A tryptophan on one of the target's strands was the landmark of this site, a surface rich in aromatic side chains with charged residues scattered among them. The target was a MORN repeat variant from Flavobacterium, and its partner was an 81-residue minibinder.

Here is the target: MKKNSSLFIFLLLIICSCKSPTTNQKVNKKREGLWIENYKQDSANYKSTGYYKNDDPVKKWSYLLNNKLIKREKYKNNNCYTRIYYENGKIQSKGISVLDNSSKYMHWYYNGNWKFYNNKGKLIAIKKYDKGDLISEKIIKK

And here is the starting binder: TRIVNGALIDEDDDEAPVAVERAGVSTLDLRGFSMRARELNAPTDPPPDVRVVRLDADTVRLTVTLPIPQPLLYRLDRLKD

Predicted complex (target, then binder):
């Protein structure tokens, strides 16, 4: 009569080794690839998700406040195509933001036509900016 | 965490953003930062004017002009080794 063989199955555990995470990486001390950034301010939770190349933001970025989308950006060439959202998920405004750093300073500004909507999705204004200066505005009535 | 020229800074947390809320012009000199900055939330209309100027090898000046009071958050990158 025997035995007891089954008890020594131990733990062939495996641990894994982890694969390094594919987010929040640095290459040569510069941010690279997909980044997820979290910050808490005054009990509100902010989250940004997007791509870096050599510490420069590139491609698409999404910004959340308490898990609700408030802004999306798409970096393309020298332009940042920007959409800002109401809490209900409808677009509040959209246009191009420019990060101009070809001079002694860095300047963020709206440039070109920006469209503004009410919270029911209706276009209510078009504002034209020239390097951050509002140079014309068309209010759209009903 | 301290308030300088209407901006809130947490000098003990390298990842904490700079918070700006006052209408008018808020100016803040920041030692140990690069000129790279991102706005972490979304302004309402009318938008701010935001500039970062390098004053010397270690110091940048952030200037935010707000037409109306609203809370805005900026992350400025630390200088690298």
């Amino acid at each position: 009569m025997k035995k007891n063989s089954s008890l020594f199955i131990f733990l062939l555990l495996i641990i894994c080794s982890c694969k390094s995470p594919t987010t929040n990486q640095k290459v040569n001390k510069k941010r690279e690839g997909l980044w997820i950034e979290n910050y808490k301010q005054d009990s509100a939770n902010y989250k940004s998700t997007g791509y870096y190349k050599n510490d420069d933001p590139v491609k698409k970025w999404s910004y959340l406040l308490n898990n609700k989308l408030i802004k999306r950006e798409k970096y393309k060439n020298n332009n940042c195509y920007t959409r800002i959202y109401y809490e209900n998920g409808k677009i509040q405004s959209k246009g191009i933001s420019v990060l101009d750093n070809s001079s002694k300073y860095m300047h963020w500004y709206y440039n070109g036509n920006w469209k503004f909507y009410n919270n029911k999705g209706k276009l209510i204004a078009i504002k034209k900016y020239d390097k951050g200066d509002l140079i014309s505005e068309k209010i759209i009535k009903k | 965490t301290r308030i300088v020229n209407g901006a809130l800074i947490d000098e003990d947390d390298d990842e904490a953003p700079v918070a700006v809320e006052r209408a008018g012009v808020s100016t803040l000199d920041l030692r140990g930062f690069s000129m790279r900055a991102r706005e972490l939330n979304a302004p309402t209309d009318p938008p701010p004017d935001v500039r970062v100027v390098r004053l010397d090898a270690d110091t940048v000046r952030l200037t935010v002009t707000l037409p109306i009071p609203q809370p805005l958050l900026y992350r400025l990158d630390r200088l690298k080794d």

In that design, the binder's Val50 and Val52 paired backbone to backbone with the tryptophan, Trp108, and with Met106 on the same target strand. Every structure and effect here came from comparing computed models, with nothing measured. Each mutant was built on the best binder so far, which I'll call the baseline.

We begin with A37D/R38P/E39A, for which predicted affinity fell sharply. The binder's Ala37 had rested on Trp108, Arg38 had reached the target's Glu37, Tyr52 and Tyr63, and Glu39 had paired with its Lys71. No reliable pose remained. Proline lacks a backbone NH and may have disturbed the strand, but the three substitutions could not be separated.

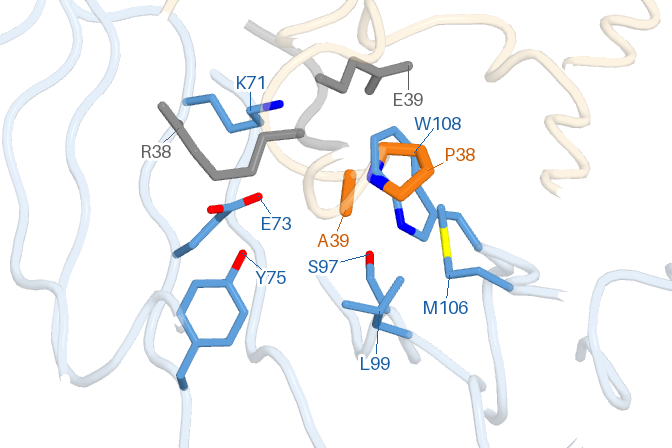
R38P/E39A laid onto the baseline pose, with old side chains gray, new ones orange, and target residues including Lys71 and Trp108 blue. Each close-up shows one of several predicted models, with close polar atoms joined by dashes; only those that persist from model to model count as bonds in the text.

With P17H/E39V, the modelled interaction got stronger. His17 lay against the target's Tyr39, as proline had. Val39 gave up the salt bridge to the target's Lys71, kept the backbone hydrogen bond, and added contact with Trp108. Valine suits both strands and aromatic neighbours, though new salt bridges also appeared elsewhere and neither substitution was tested alone. This became the baseline.

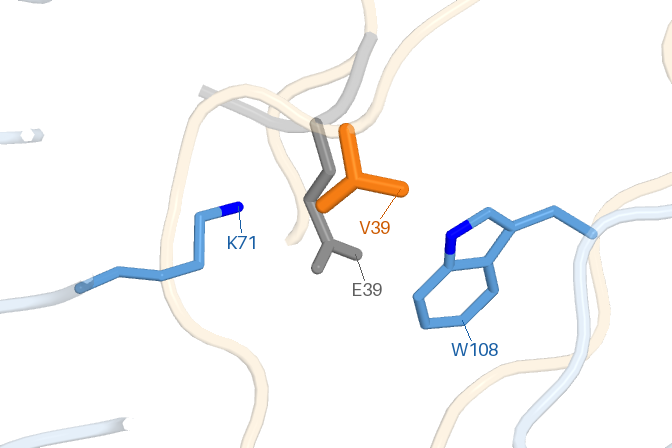
E39V beside the target's Lys71 and Trp108.

R38V/D49N ranked about the same and was not kept. Asn49 preserved aspartate's hydrogen bond to the target's His107, suggesting that this bond needed no charge. Val38 only grazed the target's Tyr63, losing arginine's polar network and its packing against Pro57 and Trp61. The contacts did not explain why that cost so little.

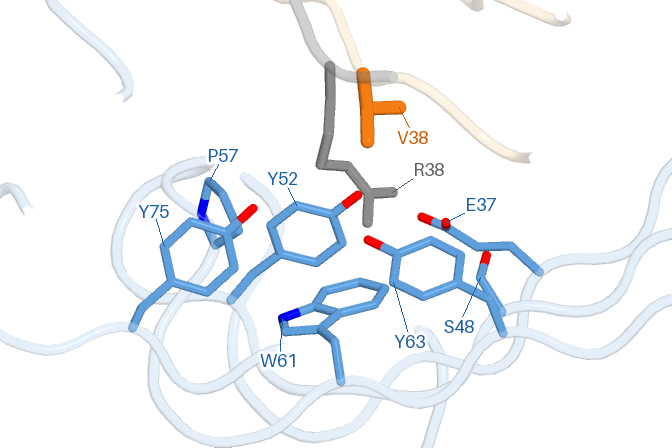
R38V among the target's Glu37, Tyr52, Trp61 and Tyr63.

The charge reversal R75E brought a predicted gain. The binder's Arg75 had bonded with the target's Glu37 and Tyr52 while sitting near the like charge of Arg31. Glutamate inverted the arrangement, bridging to Arg31 while lying close to Glu37. Either charge thus met both attraction and repulsion, and here the balance apparently favored the acid. Glu75 was carried forward.

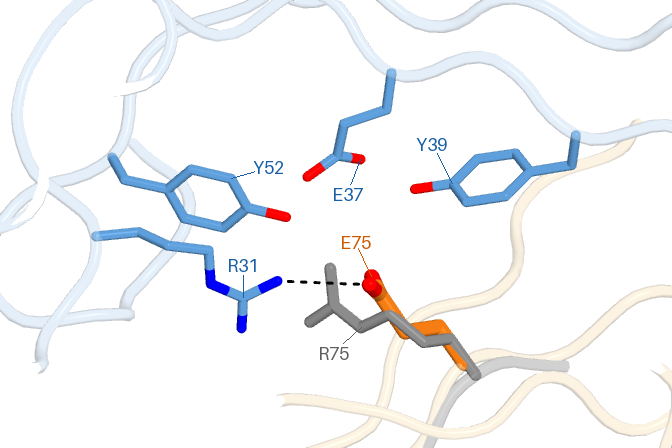
R75E with the target's Arg31, Glu37 and Tyr52.

Next came D49E, and predicted affinity decreased greatly. The binder's Asp49 had hydrogen-bonded to the target's His107, right beside the paired backbones, and the mutant could not be placed with confidence. Since asparagine had kept that bond, the likely trouble was glutamate's extra length.

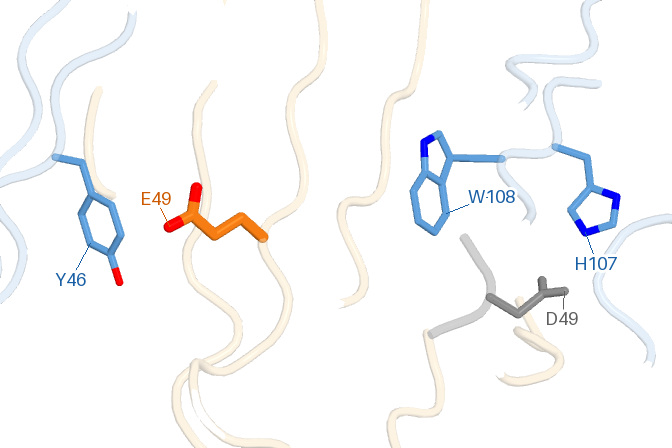
D49E overlaid on the baseline pose near the target's His107 and Trp108.

V39E ranked far worse. Restoring the original glutamate removed the valine that lay against the target's Trp108, and no dependable pose emerged. Yet the starting binder had accommodated Glu39, so its surroundings probably mattered, perhaps including the negative charge now carried at binder position 75.

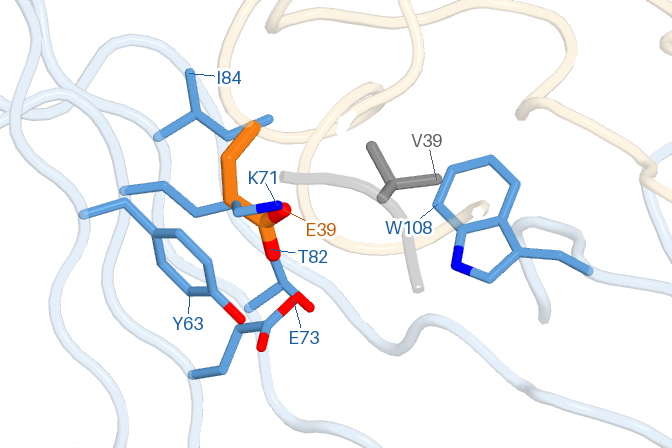
V39E on the baseline pose, with the target's Lys71, Glu73 and Trp108.

For A37E/R38K/E75K, the modelled interaction got much weaker. On the binder, Ala37 had just brushed the target's Leu99 and Met106, Arg38 had hydrogen-bonded to two target tyrosines, and Glu75 had paired with the target's Arg31. The new complex was too uncertain to read. A charge beside hydrophobic residues may have hurt, as may lysine's more limited hydrogen bonding.

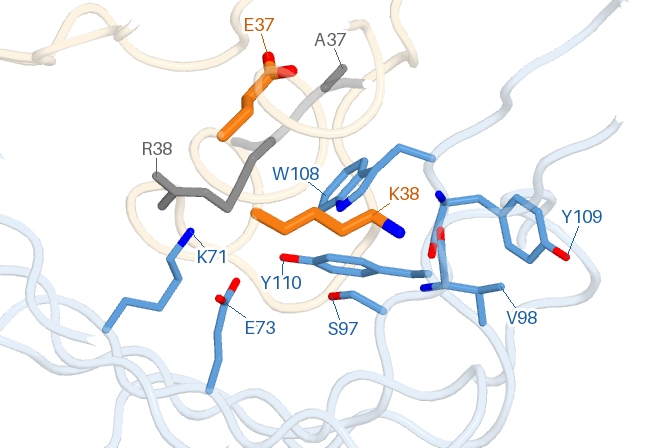
A37E/R38K set on the baseline pose near the target's Lys71, Glu73 and Trp108.

V52A/V53E produced a large predicted loss. The binder's Val52 had both touched the target's Met106 and bonded to its backbone, whereas alanine hardly made contact. Glu53 still leaned on the target's Tyr105, but the binder's Arg54 lost its backbone bond to Lys104. Removing two strand-favoring valines plausibly loosened the pairing between the chains.

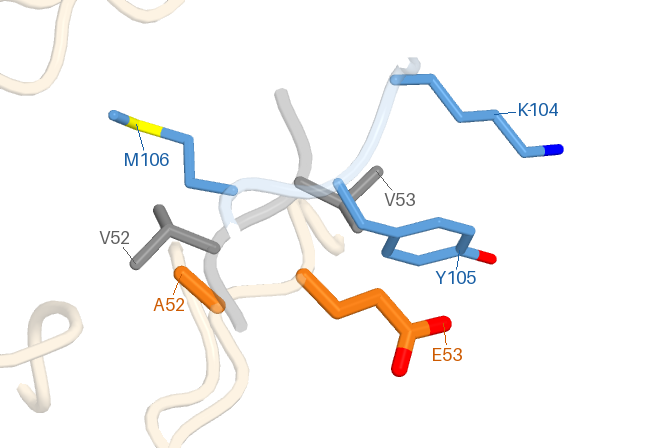
V52A/V53E alongside the target's Lys104, Tyr105 and Met106.

With N41M/A42M/P47V, all in one binder loop, predicted affinity fell steeply. Asn41 had met the target's Tyr46 and Lys71, Ala42 its Ile70 and Ile84, and Pro47 its Tyr110 and Tyr129. The mutant had no convincing placement. Although the replacements were hydrophobic, extra bulk or the loss of proline's rigidity may have spoiled the fit.

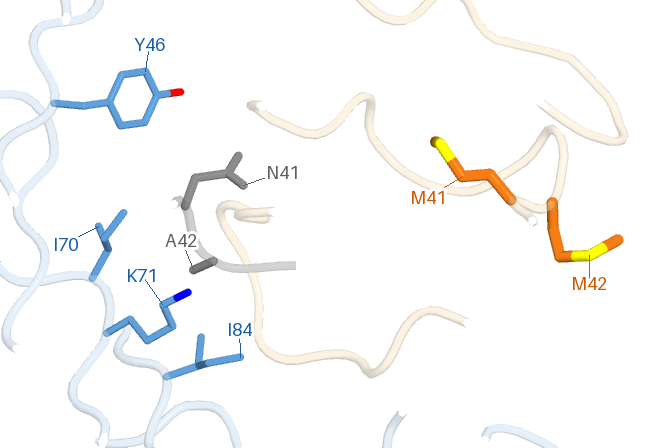
N41M/A42M laid over the baseline pose by the target's Tyr46, Ile70 and Ile84.

M35Y/R51I ranked much worse than the baseline. The binder's Met35 had stretched along the target's Ser103, Lys104 and Tyr105, while Arg51 lay against its His107. Two flexible side chains became stiffer ones that perhaps could not follow this surface, though without a trustworthy pose neither could be singled out.

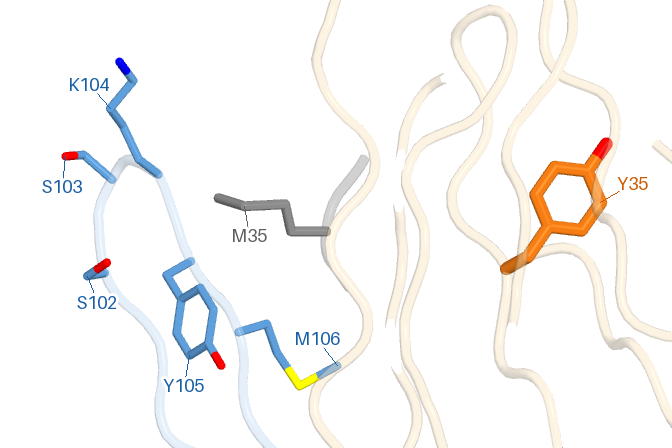
M35Y on the baseline pose beside target residues Ser102 through Met106.

After R54K, predicted affinity was essentially unchanged. Lysine kept the backbone hydrogen bond to the target's Lys104 and added some packing there, while the binder's Glu75 lost its salt bridge. A contact made through the backbone would be expected to tolerate such a conservative swap. The baseline retained arginine.

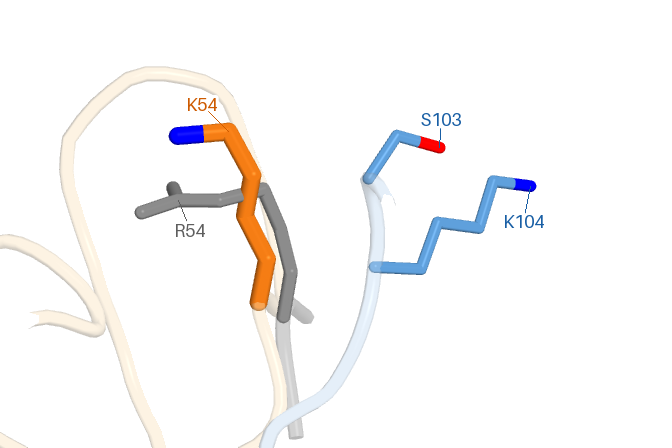
R54K next to the target's Ser103 and Lys104.

A19M/L40E made the modelled interaction far weaker. The binder's Ala19 had only skimmed the target's Gln41, and Leu40 its Tyr63 and Lys71. Such light contacts did not explain why the pose became uncertain. Possibly these residues supported the binder's own shape, or an acid was costly at position 40.

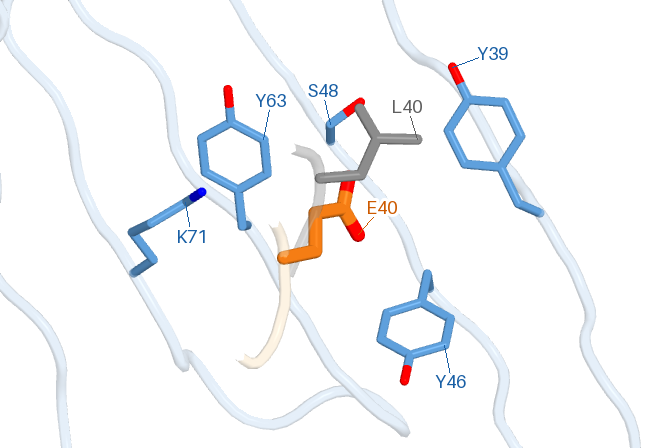
L40E superimposed on the baseline pose near the target's Tyr46, Tyr63 and Lys71.

Then came V39E/E75R/K80M, and predicted affinity rose. Glu39 recovered its salt bridge to the target's Lys71, and Arg75 its bonds to the target's Glu37 and Tyr52. The binder's Lys80 had paired with the target's Asp55 but sat near its Arg31; methionine instead rested against Lys29 of the target. A neutral side chain may have suited that basic loop. Notice that V39E alone had been a heavy predicted loss on this same baseline, so its companions mattered. All three were carried forward.

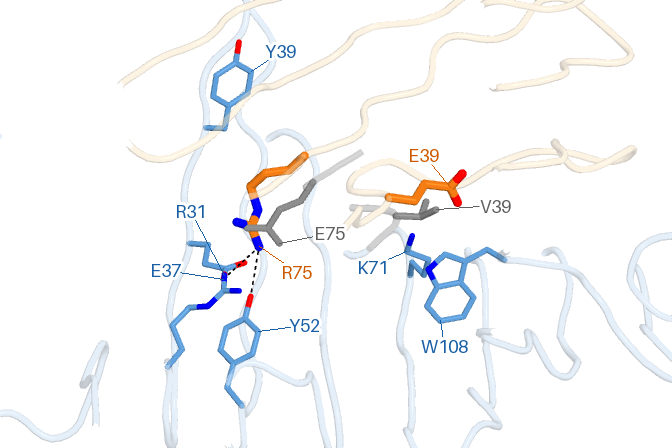
V39E/E75R with the target's Arg31, Glu37, Tyr52 and Lys71.

M35T/L40D gave a large decrease in predicted affinity, leaving no credible pose. Threonine was probably too short to reproduce methionine's contact with target residues Ser103 to Tyr105, and aspartate put a charge where leucine had lightly touched the target's Tyr46 and Ile70. Both binder positions had now featured in two predicted losses, though never alone.

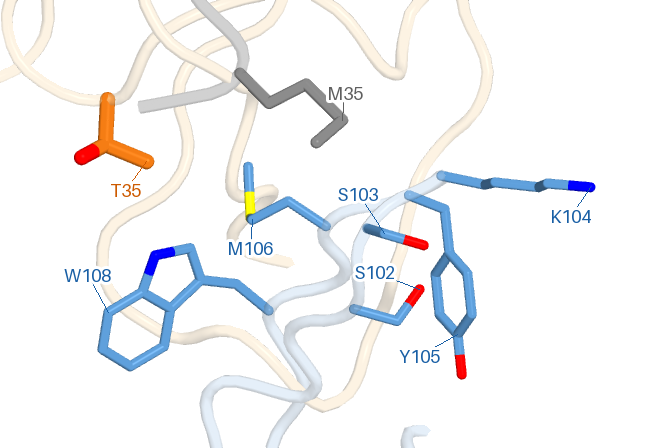
M35T placed on the baseline pose by the target's Ser103, Lys104 and Tyr105.

With A37Y/A42W/D77M, the design ranked far worse. The binder's Ala37 had sat lightly by the target's Met106 and Trp108, and Ala42 against its Ile70 and Ile84. Large rings may have overfilled those spaces, while methionine could not replace Asp77's salt bridge to the target's Arg31. The model was too uncertain to say which mattered.

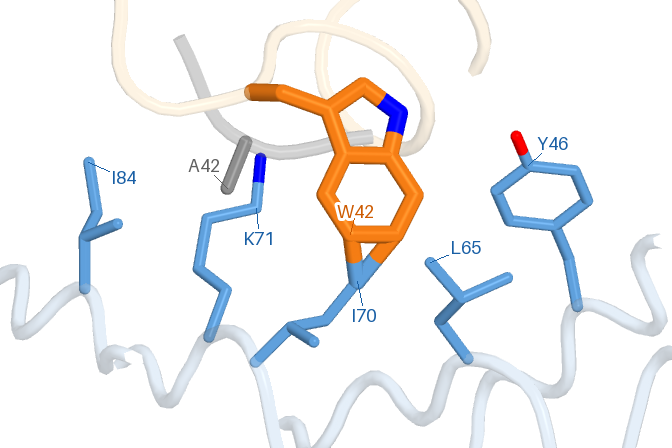
A42W among the target's Tyr46, Leu65, Ile70 and Ile84.

Under the charge reversal D45R, predicted affinity fell a long way. Arg45 still lay against the target's Phe116, but aspartate's salt bridge to its Lys127 was gone, as was the hydrogen bond from the binder's Asn41 to the target's Tyr46. With the packing preserved, charge was the likeliest explanation.

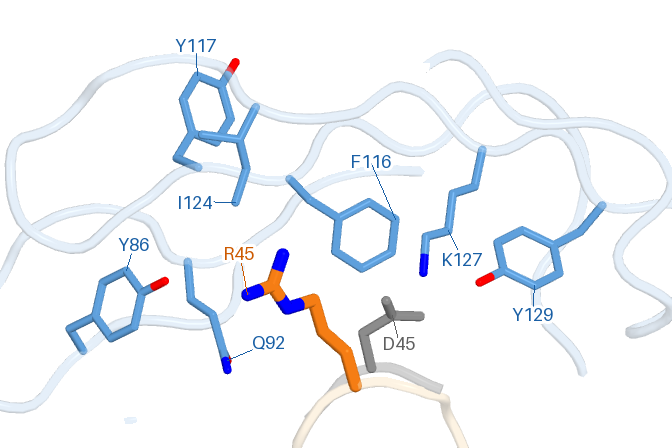
D45R near the target's Phe116, Lys127 and Tyr129.

The best design overall was therefore the one produced by V39E/E75R/K80M: TRIVNGALIDEDDDEAHVAVERAGVSTLDLRGFSMRARELNAPTDPPPDVRVVRLDADTVRLTVTLPIPQPLLYRLDRLMD

It ranked far better than the start. Because positions 39 and 75 had returned to their original residues, the net change was just P17H/K80M.

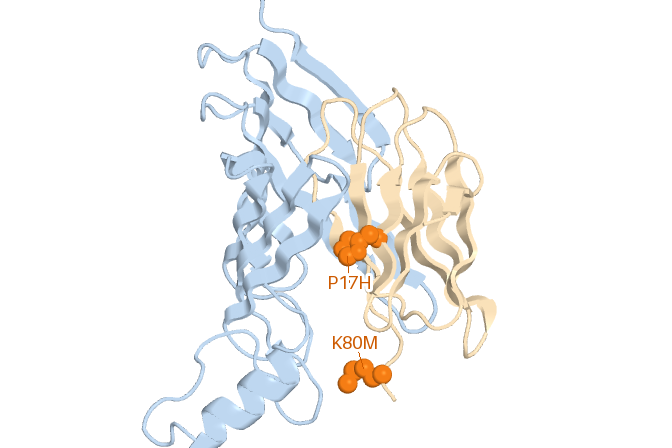
The final complex, with the target pale blue, the binder pale orange, and the side chains changed by P17H/K80M as orange spheres.

So what did this target want from a binder? The predictions favored a strand, binder positions 50 to 54, paired with the target's backbone at Trp108, Met106 and Lys104, with valines at 50, 52 and 53 and either arginine or lysine at 54. They favored a short hydrogen-bonding side chain at 49 for the target's His107, and an acid at 45 for its Lys127.

Less directly, since these came from combined substitutions, they favored histidine at 17, methionine at 35 and 80, leucine at 40, small residues at 37 and 42, and keeping Asn41 and Pro47 in the binder's loop. Arg38 made many contacts yet appeared replaceable in one mutant, and the charges at 39, 75 and 80 were best judged together. The things to avoid, by these predictions, were a positive charge at 45, extra length at 49, and probably bulk at 37 or 42, acids at 37 or 40, and anything that unsettled the binder's strands.